# Substitutions in an antibody Fv against holo-[acyl-carrier-protein] synthase

Target, holo-[acyl-carrier-protein] synthase (Terrabacteria group): MIIGVGVDIVEITRIAKILAGRGDKFLQRIFTGKELEVMPLKPATVAGRFAAKEAVVKALGVGIGLISWQEIEIIKDKLGKPKVKLTGKALKRAKVLGIAKIHLSISHSKTQAVAYVIGEG

Starting Fv, numbered sequentially along each chain: VH: EVQLVQSGAEVKKPGESLKISCKGSGYTFTDSGIGWVRQMPGKGLEWMGDIFIEISLITYSEKFKVQVTISADKSISTAYLQWSSLKASDTAMYYCARDRYVPDSLLSGGFGYWGQGTLVTVSS VL: DIVMTQTPLSLSVTPGQPASISCRSSQSLKNKYFPKLLHWYLQKPGQSPQLLIYKISNRASGVPDRFSGSGSGTDFTLKISRVEAEDVGVYYCSQGFQLPPTFGQGTKVEIK

Modelled complex:
Amino acid sequence: MIIGVGVDIVEITRIAKILAGRGDKFLQRIFTGKELEVMPLKPATVAGRFAAKEAVVKALGVGIGLISWQEIEIIKDKLGKPKVKLTGKALKRAKVLGIAKIHLSISHSKTQAVAYVIGEG
Amino acid sequence: EVQLVQSGAEVKKPGESLKISCKGSGYTFTDSGIGWVRQMPGKGLEWMGDIFIEISLITYSEKFKVQVTISADKSISTAYLQWSSLKASDTAMYYCARDRYVPDSLLSGGFGYWGQGTLVTVSS
Amino acid sequence: DIVMTQTPLSLSVTPGQPASISCRSSQSLKNKYFPKLLHWYLQKPGQSPQLLIYKISNRASGVPDRFSGSGSGTDFTLKISRVEAEDVGVYYCSQGFQLPPTFGQGTKVEIK
């Protein structure tokens, strides 16, 4: 049963501008240490992963004020497919909604990254 | 050139609210973030949280996130630290600080600019 | 959280003599993107902290060349080749490698 859906689109140039000169601040607030160890820091990749976290927030039906970005971790499985891991308040919210599985897809063009999320009960 | 000017010392009683300010000048305020650092009497430095002004990204230390509110007003280049109900244990010096910008780098250079500090005294 | 441990916590130095302060992190501050997010601050008596050394070994603007920083991984050192009277205060190391940024306990440097 589908319980929540989220989609987000991010302009890659916006991410490129943020990464220039103070990218460490942005990255450290949005991504966990585990994510940063393995994630290529290309603007398109970062934009896709940021869009994925936004899509999860939308699928959980809450604003970022209730959960933190680092409670939503985008990791790859053994086949290289991105997967969502929730912790803290994000996990608690998913449990309240009855979401047992989260499906994620990320794509990008030269100018935009898009992610969408399906929360399944 | 870059200056961070904080509001003056405060003497308060437990349970009272307080909002202290940090005004930035000599740079484009939205190009940087403002962090808040507490120093309890005779103690070291503790990061409380910060705000990345351009996108209003606010991050709190877990220790402080239910105790204080961080905000900013872009129109007057000012960041704020706010308590809804002070405790005697909030007695401390509070600094605002801004990152050193490092051109042609992904990496910032630490807190390069500091306000003069705001002494907050909370006593019954 | 990354714990930053400074040694010594207090240092009494004869003017003109060298001083060395050690800072150890509870985990490595090194990866392919953020290899050098270790900074040093000086807080002189009655003043705000000031950035002394950023990214392990870079002197901040106006900092004399008698100050130098080195290290990697978990072990970092601040050296003062000749301590002067204006160098008294508390020295803090800090990491910006991951949230939350954390500071060492401080090292108080005094003139003997």

Nothing here has been assayed; all structures and effects on binding are a model's predictions.

## Mutant 1

Heavy V102S leaves predicted binding essentially unchanged. The CDR-H3 valine only grazes target G21, and serine lies just as loosely against A20 and G21, which suggests that neither contributes much. The starting design remains the reference.

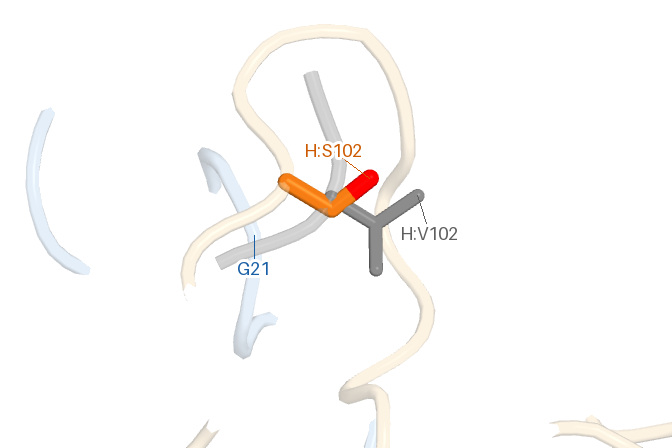
Heavy V102S beside target G21 (blue), with the old side chain in gray, the new in orange, and the old binder overlaid on the new pose. Only one of the repeated predictions is pictured each time, with dashes for its possible hydrogen bonds; the discussion ignores those that don't recur across predictions.

## Mutant 2

With heavy S105R, computed binding goes down sharply. The CDR-H3 serine forms a main-chain hydrogen bond with target G21, whereas the mutant cannot be placed reliably. Arginine may be too bulky here, or unwelcome near the positive charge of target R22.

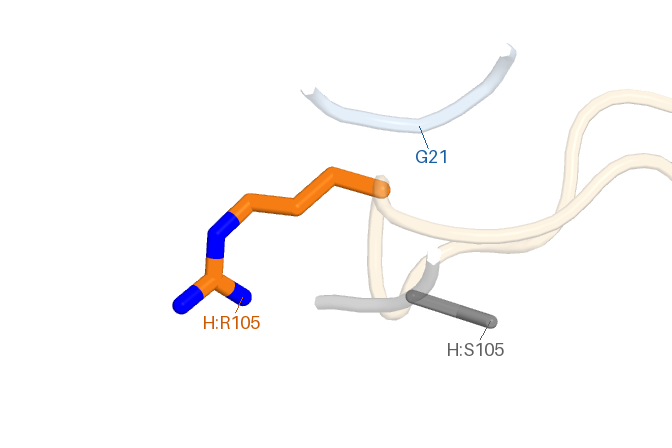
Heavy S105R near target G21, with the mutant overlaid on the earlier pose.

## Mutant 3

Heavy F52L + light Y33R improves predicted binding and becomes the reference. In CDR-H2, phenylalanine only brushes target R22, while leucine settles against the helical residues K25 and F26. In CDR-L1, arginine keeps the tyrosine's packing against target L36 and L41 and its hydrogen bond to the M39 backbone, and also bonds to the L36 backbone. Either the leucine's fit or the arginine's added bond could account for the gain.

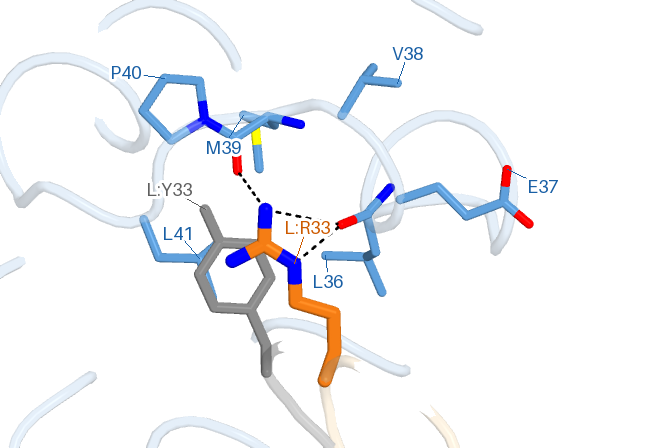
Light Y33R alongside target residues L36 through L41.

## Mutant 4

Predicted binding is greatly reduced by light Q98R + P101H. In CDR-L3, position 98 stays marginal to target Q28, while histidine, unlike proline, reaches target K25 and hydrogen-bonds to Q28. However, heavy L52 loses target K25, and heavy D31 loses its bond to target R22. The histidine may crowd its neighbours, or removing proline may loosen the loop.

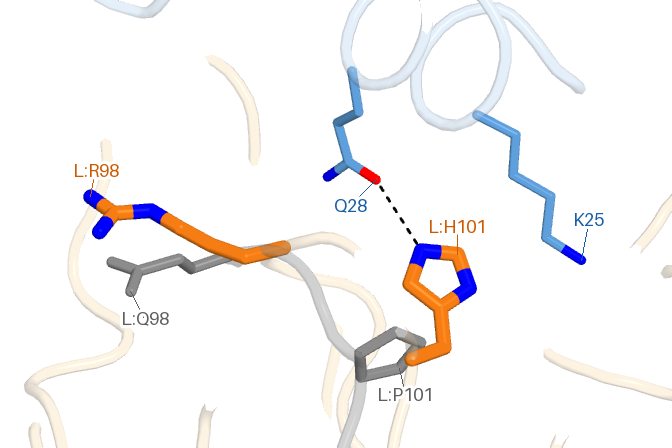
Light Q98R + P101H with target K25 and Q28.

## Mutant 5

Heavy Y101F + L106K + L107D + light N31K sends computed binding far down. The pose shifts, heavy 106 gives up target L19, L41 and its main-chain bonds, heavy 107 leaves target D24, and heavy 101 retains only target G21. Light 31 makes no stable contact either way. Charged side chains plausibly make poor replacements for these leucines, particularly an aspartate facing target D24.

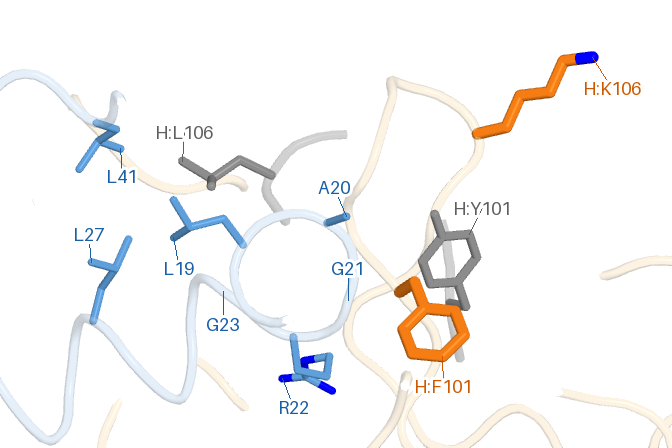
Heavy Y101F + L106K with target L19 through G23, L27 and L41.

## Mutant 6

For heavy D50E + Y101I + V102Y + light L37W, predicted binding is strongly reduced. In the reference, heavy D50 forms a salt bridge with target R29, heavy Y101 covers the target's A20–R22 loop, and light L37 rests against target D24. The mutant has no dependable pose, so contacts cannot identify the cause.

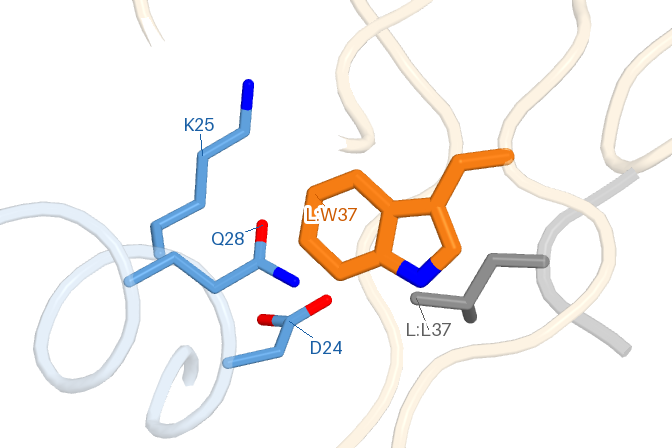
Light L37W with target D24, K25 and Q28.

## Mutant 7

Heavy L106R + light N31G + R33K + L37N reduces predicted binding by a wide margin. Heavy R106 still touches target L19 and bonds to the L41 backbone, but loses the main-chain bond with D24. Light K33 lacks the bond to target L36, light N37 hydrogen-bonds to target D24, and light 31 remains disengaged. Heavy D31 and Y101 both lose target R22. The new polar contacts apparently do not offset these losses.

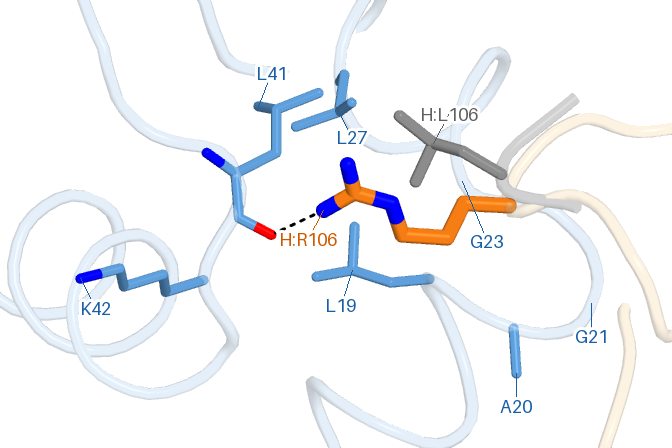
Heavy L106R among target residues including L19, G23 and L41.

## Mutant 8

Computed binding goes down steeply with heavy D50A + D99Y + L107I + S108D. No reliable pose emerges. The substitutions remove acids that face target R29 and K25, and put a new acid where serine hydrogen-bonds to target D24. Lost attraction and added repulsion are likely causes, though neither is isolated.

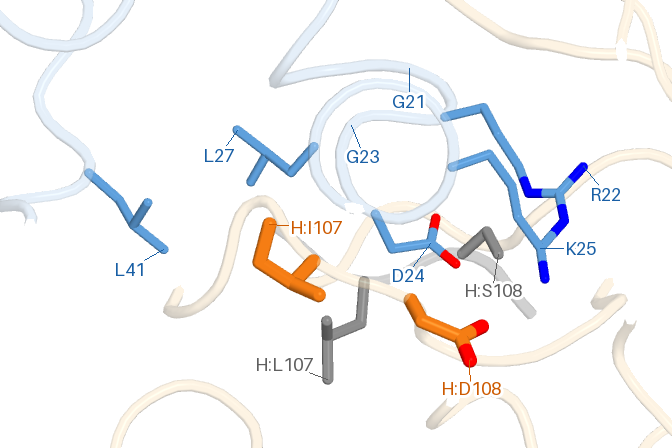
Heavy L107I + S108D with target G21 through K25, L27 and L41.

## Mutant 9

With heavy L57I + S105G + L106I + light L99W, predicted binding is again much reduced. The reference leucines lie against target R29 and I30 (heavy 57), L19 and L41 (heavy 106), and Q28 and R29 (light 99). Their replacements are still hydrophobic, so shape may matter, as may the flexibility of glycine. The mutant's placement is too uncertain to tell.

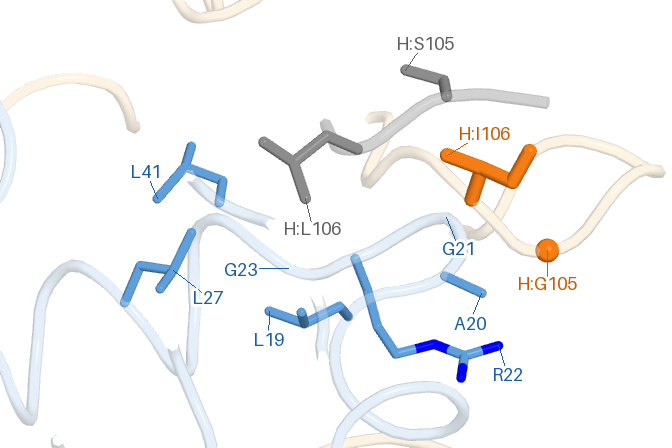
Heavy S105G + L106I overlaid on the earlier pose, near target L19 through G23 and L41.

## Mutant 10

Heavy R100Y + V102I + L106E + light R33Y greatly reduces predicted binding. Heavy R100 and V102 only skim target G21, and tyrosine at light 33 engages the target in the starting design. Suspicion therefore falls on the glutamate, which replaces a leucine lying against hydrophobic target L19 and L41, but there is no trustworthy pose to confirm it.

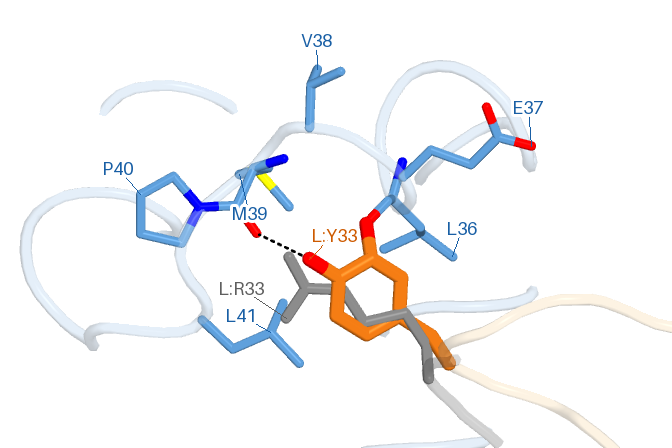
Light R33Y beside target L36 through L41.

## Mutant 11

Computed binding also goes far down for heavy R100E + Y101E + V102I + light R33Y. The complex is poorly defined even though heavy L106 is retained. Losing the heavy Y101 ring from the target's A20–R22 loop may be responsible, as may the more negative charge of CDR-H3.

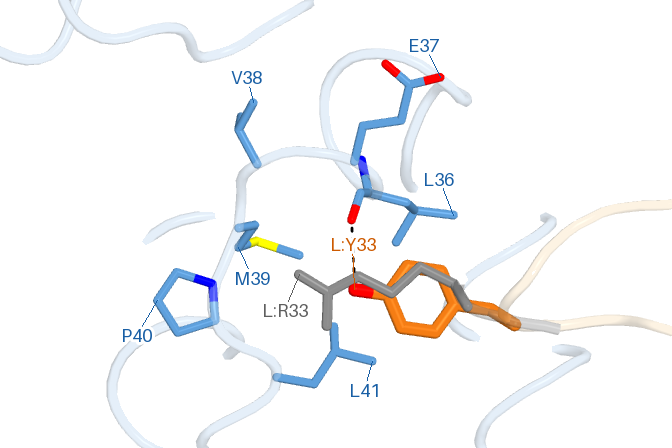
Light R33Y with the target segment containing L36, M39 and L41.

## Mutant 12

Predicted binding is improved by heavy G33S, which joins the reference. The CDR-H1 glycine has no stable contact; serine just reaches target K25, while heavy L52 loses its packing there. This small exchange does not explain the gain, although serine may stiffen the loop.

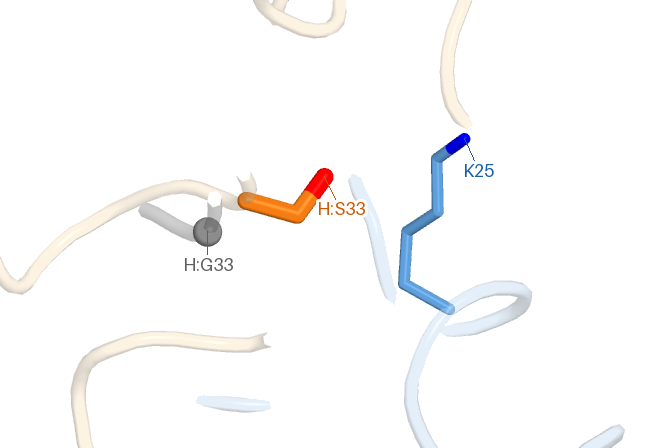
Heavy G33S next to target K25.

## Mutant 13

With heavy D104G + S105D + light R33I + P35N, computed binding goes up, and all four substitutions are carried forward. Heavy D105 keeps the main-chain bond with target G21. Light I33 gives up the arginine's hydrogen bonds but still lies against target L36 and L41, suggesting that hydrophobic packing suffices there. Heavy 104 and light 35 have no lasting contact before or after.

Elsewhere, heavy S33 and L52 close on target K25, L52 also reaches target I18, and heavy R98 no longer sits near the like-charged target R22. Heavy D99 loses a salt bridge with target R22 and its packing against K25. An acid at heavy 105 may suit this basic stretch of the target, consistent with the arginine result, but its effect is not isolated.

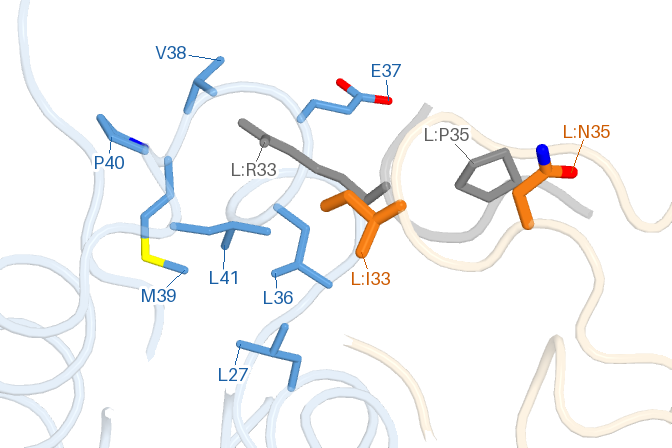
Light R33I + P35N with target L27 and L36 through L41.

## Mutant 14

Heavy L52V + E54M + L106Y + light I33L reduces predicted binding. The shorter heavy V52 keeps target I18 but loses K25 and F26. Heavy M54 trades a salt bridge and hydrogen bond with target R14 for packing against R14 and K17. Heavy Y106 loses a main-chain bond with target R22, light L33 loses target L36, and heavy D50 switches from target R29 to K25. The cost may be spread across these changes.

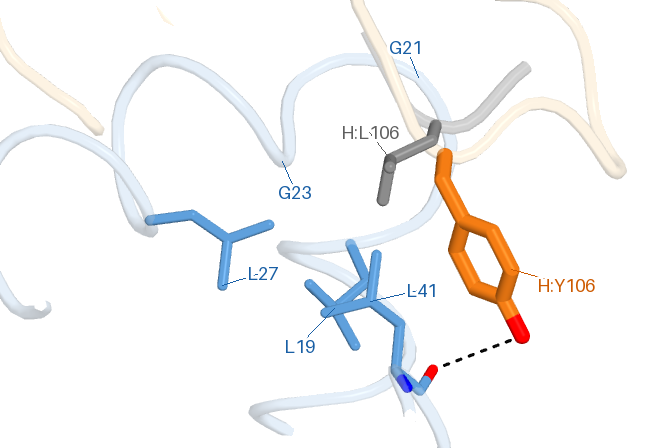
Heavy L106Y with target L19, G21, G23, L27 and L41.

## Mutant 15

For heavy D105A + light F34Y + G96P + L99Y, computed binding goes down sharply. In the reference, light F34 nests among target D24, L27, Q28 and L36, while light G96 hydrogen-bonds to Q28 through its backbone and light L99 leans on Q28 and R29. Proline could distort CDR-L3 and the tyrosines could crowd the helix, but the mutant has no settled pose to show this.

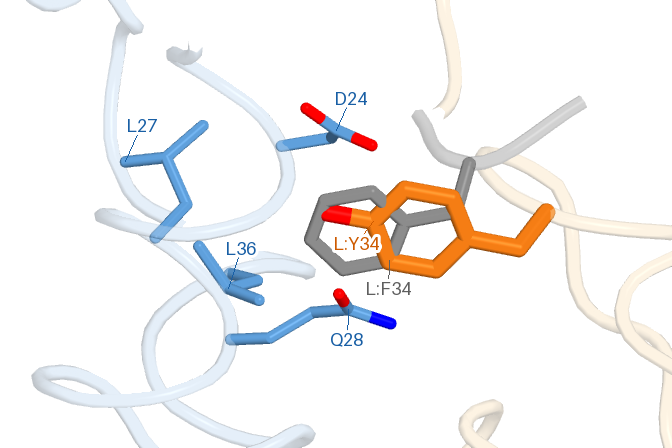
Light F34Y among target D24, L27, Q28 and L36.

## Mutant 16

Predicted binding is strongly reduced by heavy T59M + light L99W. Methionine touches target K25 and R29 but lacks the threonine's hydrogen bond to R29. Tryptophan keeps the leucine's packing and adds a backbone hydrogen bond to target Q28. Heavy D50 again moves its salt bridge from target R29 to K25, and heavy S33 and L52 lose K25. The larger side chains probably disturb the polar arrangement around target R29.

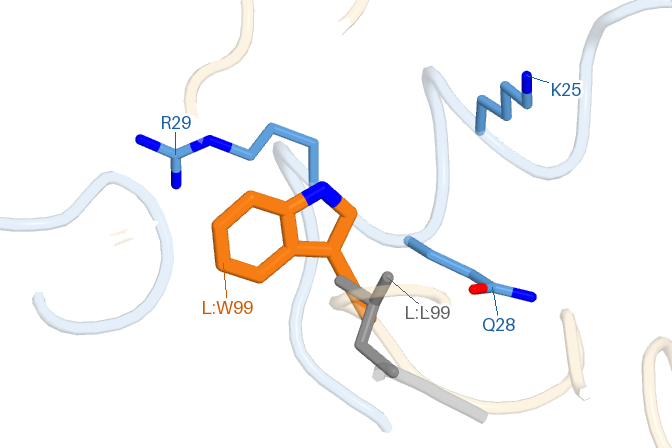
Light L99W with target K25, Q28 and R29.

## Final design and what the predictions favor

The best design is mutant 13, whose predicted binding is greatly improved over the start, with a confidently modelled interface. It carries heavy G33S + F52L + D104G + S105D + light Y33I + P35N.

Final Fv: VH: EVQLVQSGAEVKKPGESLKISCKGSGYTFTDSSIGWVRQMPGKGLEWMGDILIEISLITYSEKFKVQVTISADKSISTAYLQWSSLKASDTAMYYCARDRYVPGDLLSGGFGYWGQGTLVTVSS VL: DIVMTQTPLSLSVTPGQPASISCRSSQSLKNKIFNKLLHWYLQKPGQSPQLLIYKISNRASGVPDRFSGSGSGTDFTLKISRVEAEDVGVYYCSQGFQLPPTFGQGTKVEIK

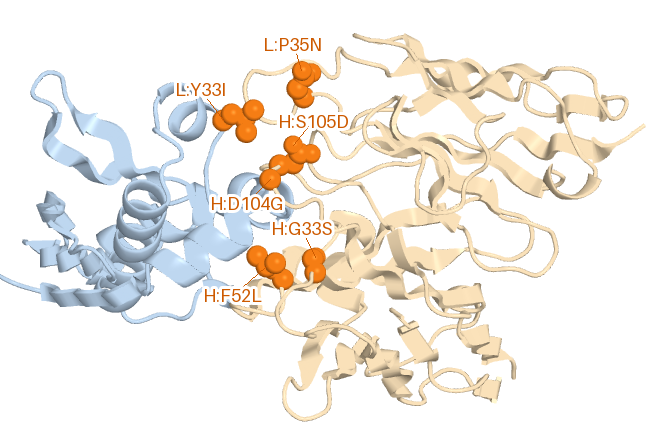
The final complex, with the target pale blue, the binder pale orange, and side chains that differ from the start as orange spheres.

The predictions favor acidic and small polar partners for the target's basic helical residues. Heavy D50 and T59 hold target R29, heavy E54 pairs with target R14, heavy D31 pairs with target K17, and heavy S33 sits against target K25. Only that serine is shown to help on its own.

They also favor medium-sized aliphatic side chains on the hydrophobic patches: heavy L52, I55 and L57 over target I18, F26 and I30, heavy L106 at target L19, and light I33, with the aromatic light F34, around target L27, L36 and L41. CDR-H3 follows target A20–D24 through heavy Y101 and the main chain of heavy 105, 106 and 108, while the backbone of light G96 and F97 holds target Q28.

The predictions disfavor arginine at heavy 105. On the weaker evidence of combined substitutions, they also disfavor replacing heavy Y101 or L106, enlarging light L99 or P101, and disturbing the salt bridge between heavy D50 and target R29, even when new contacts appear in exchange.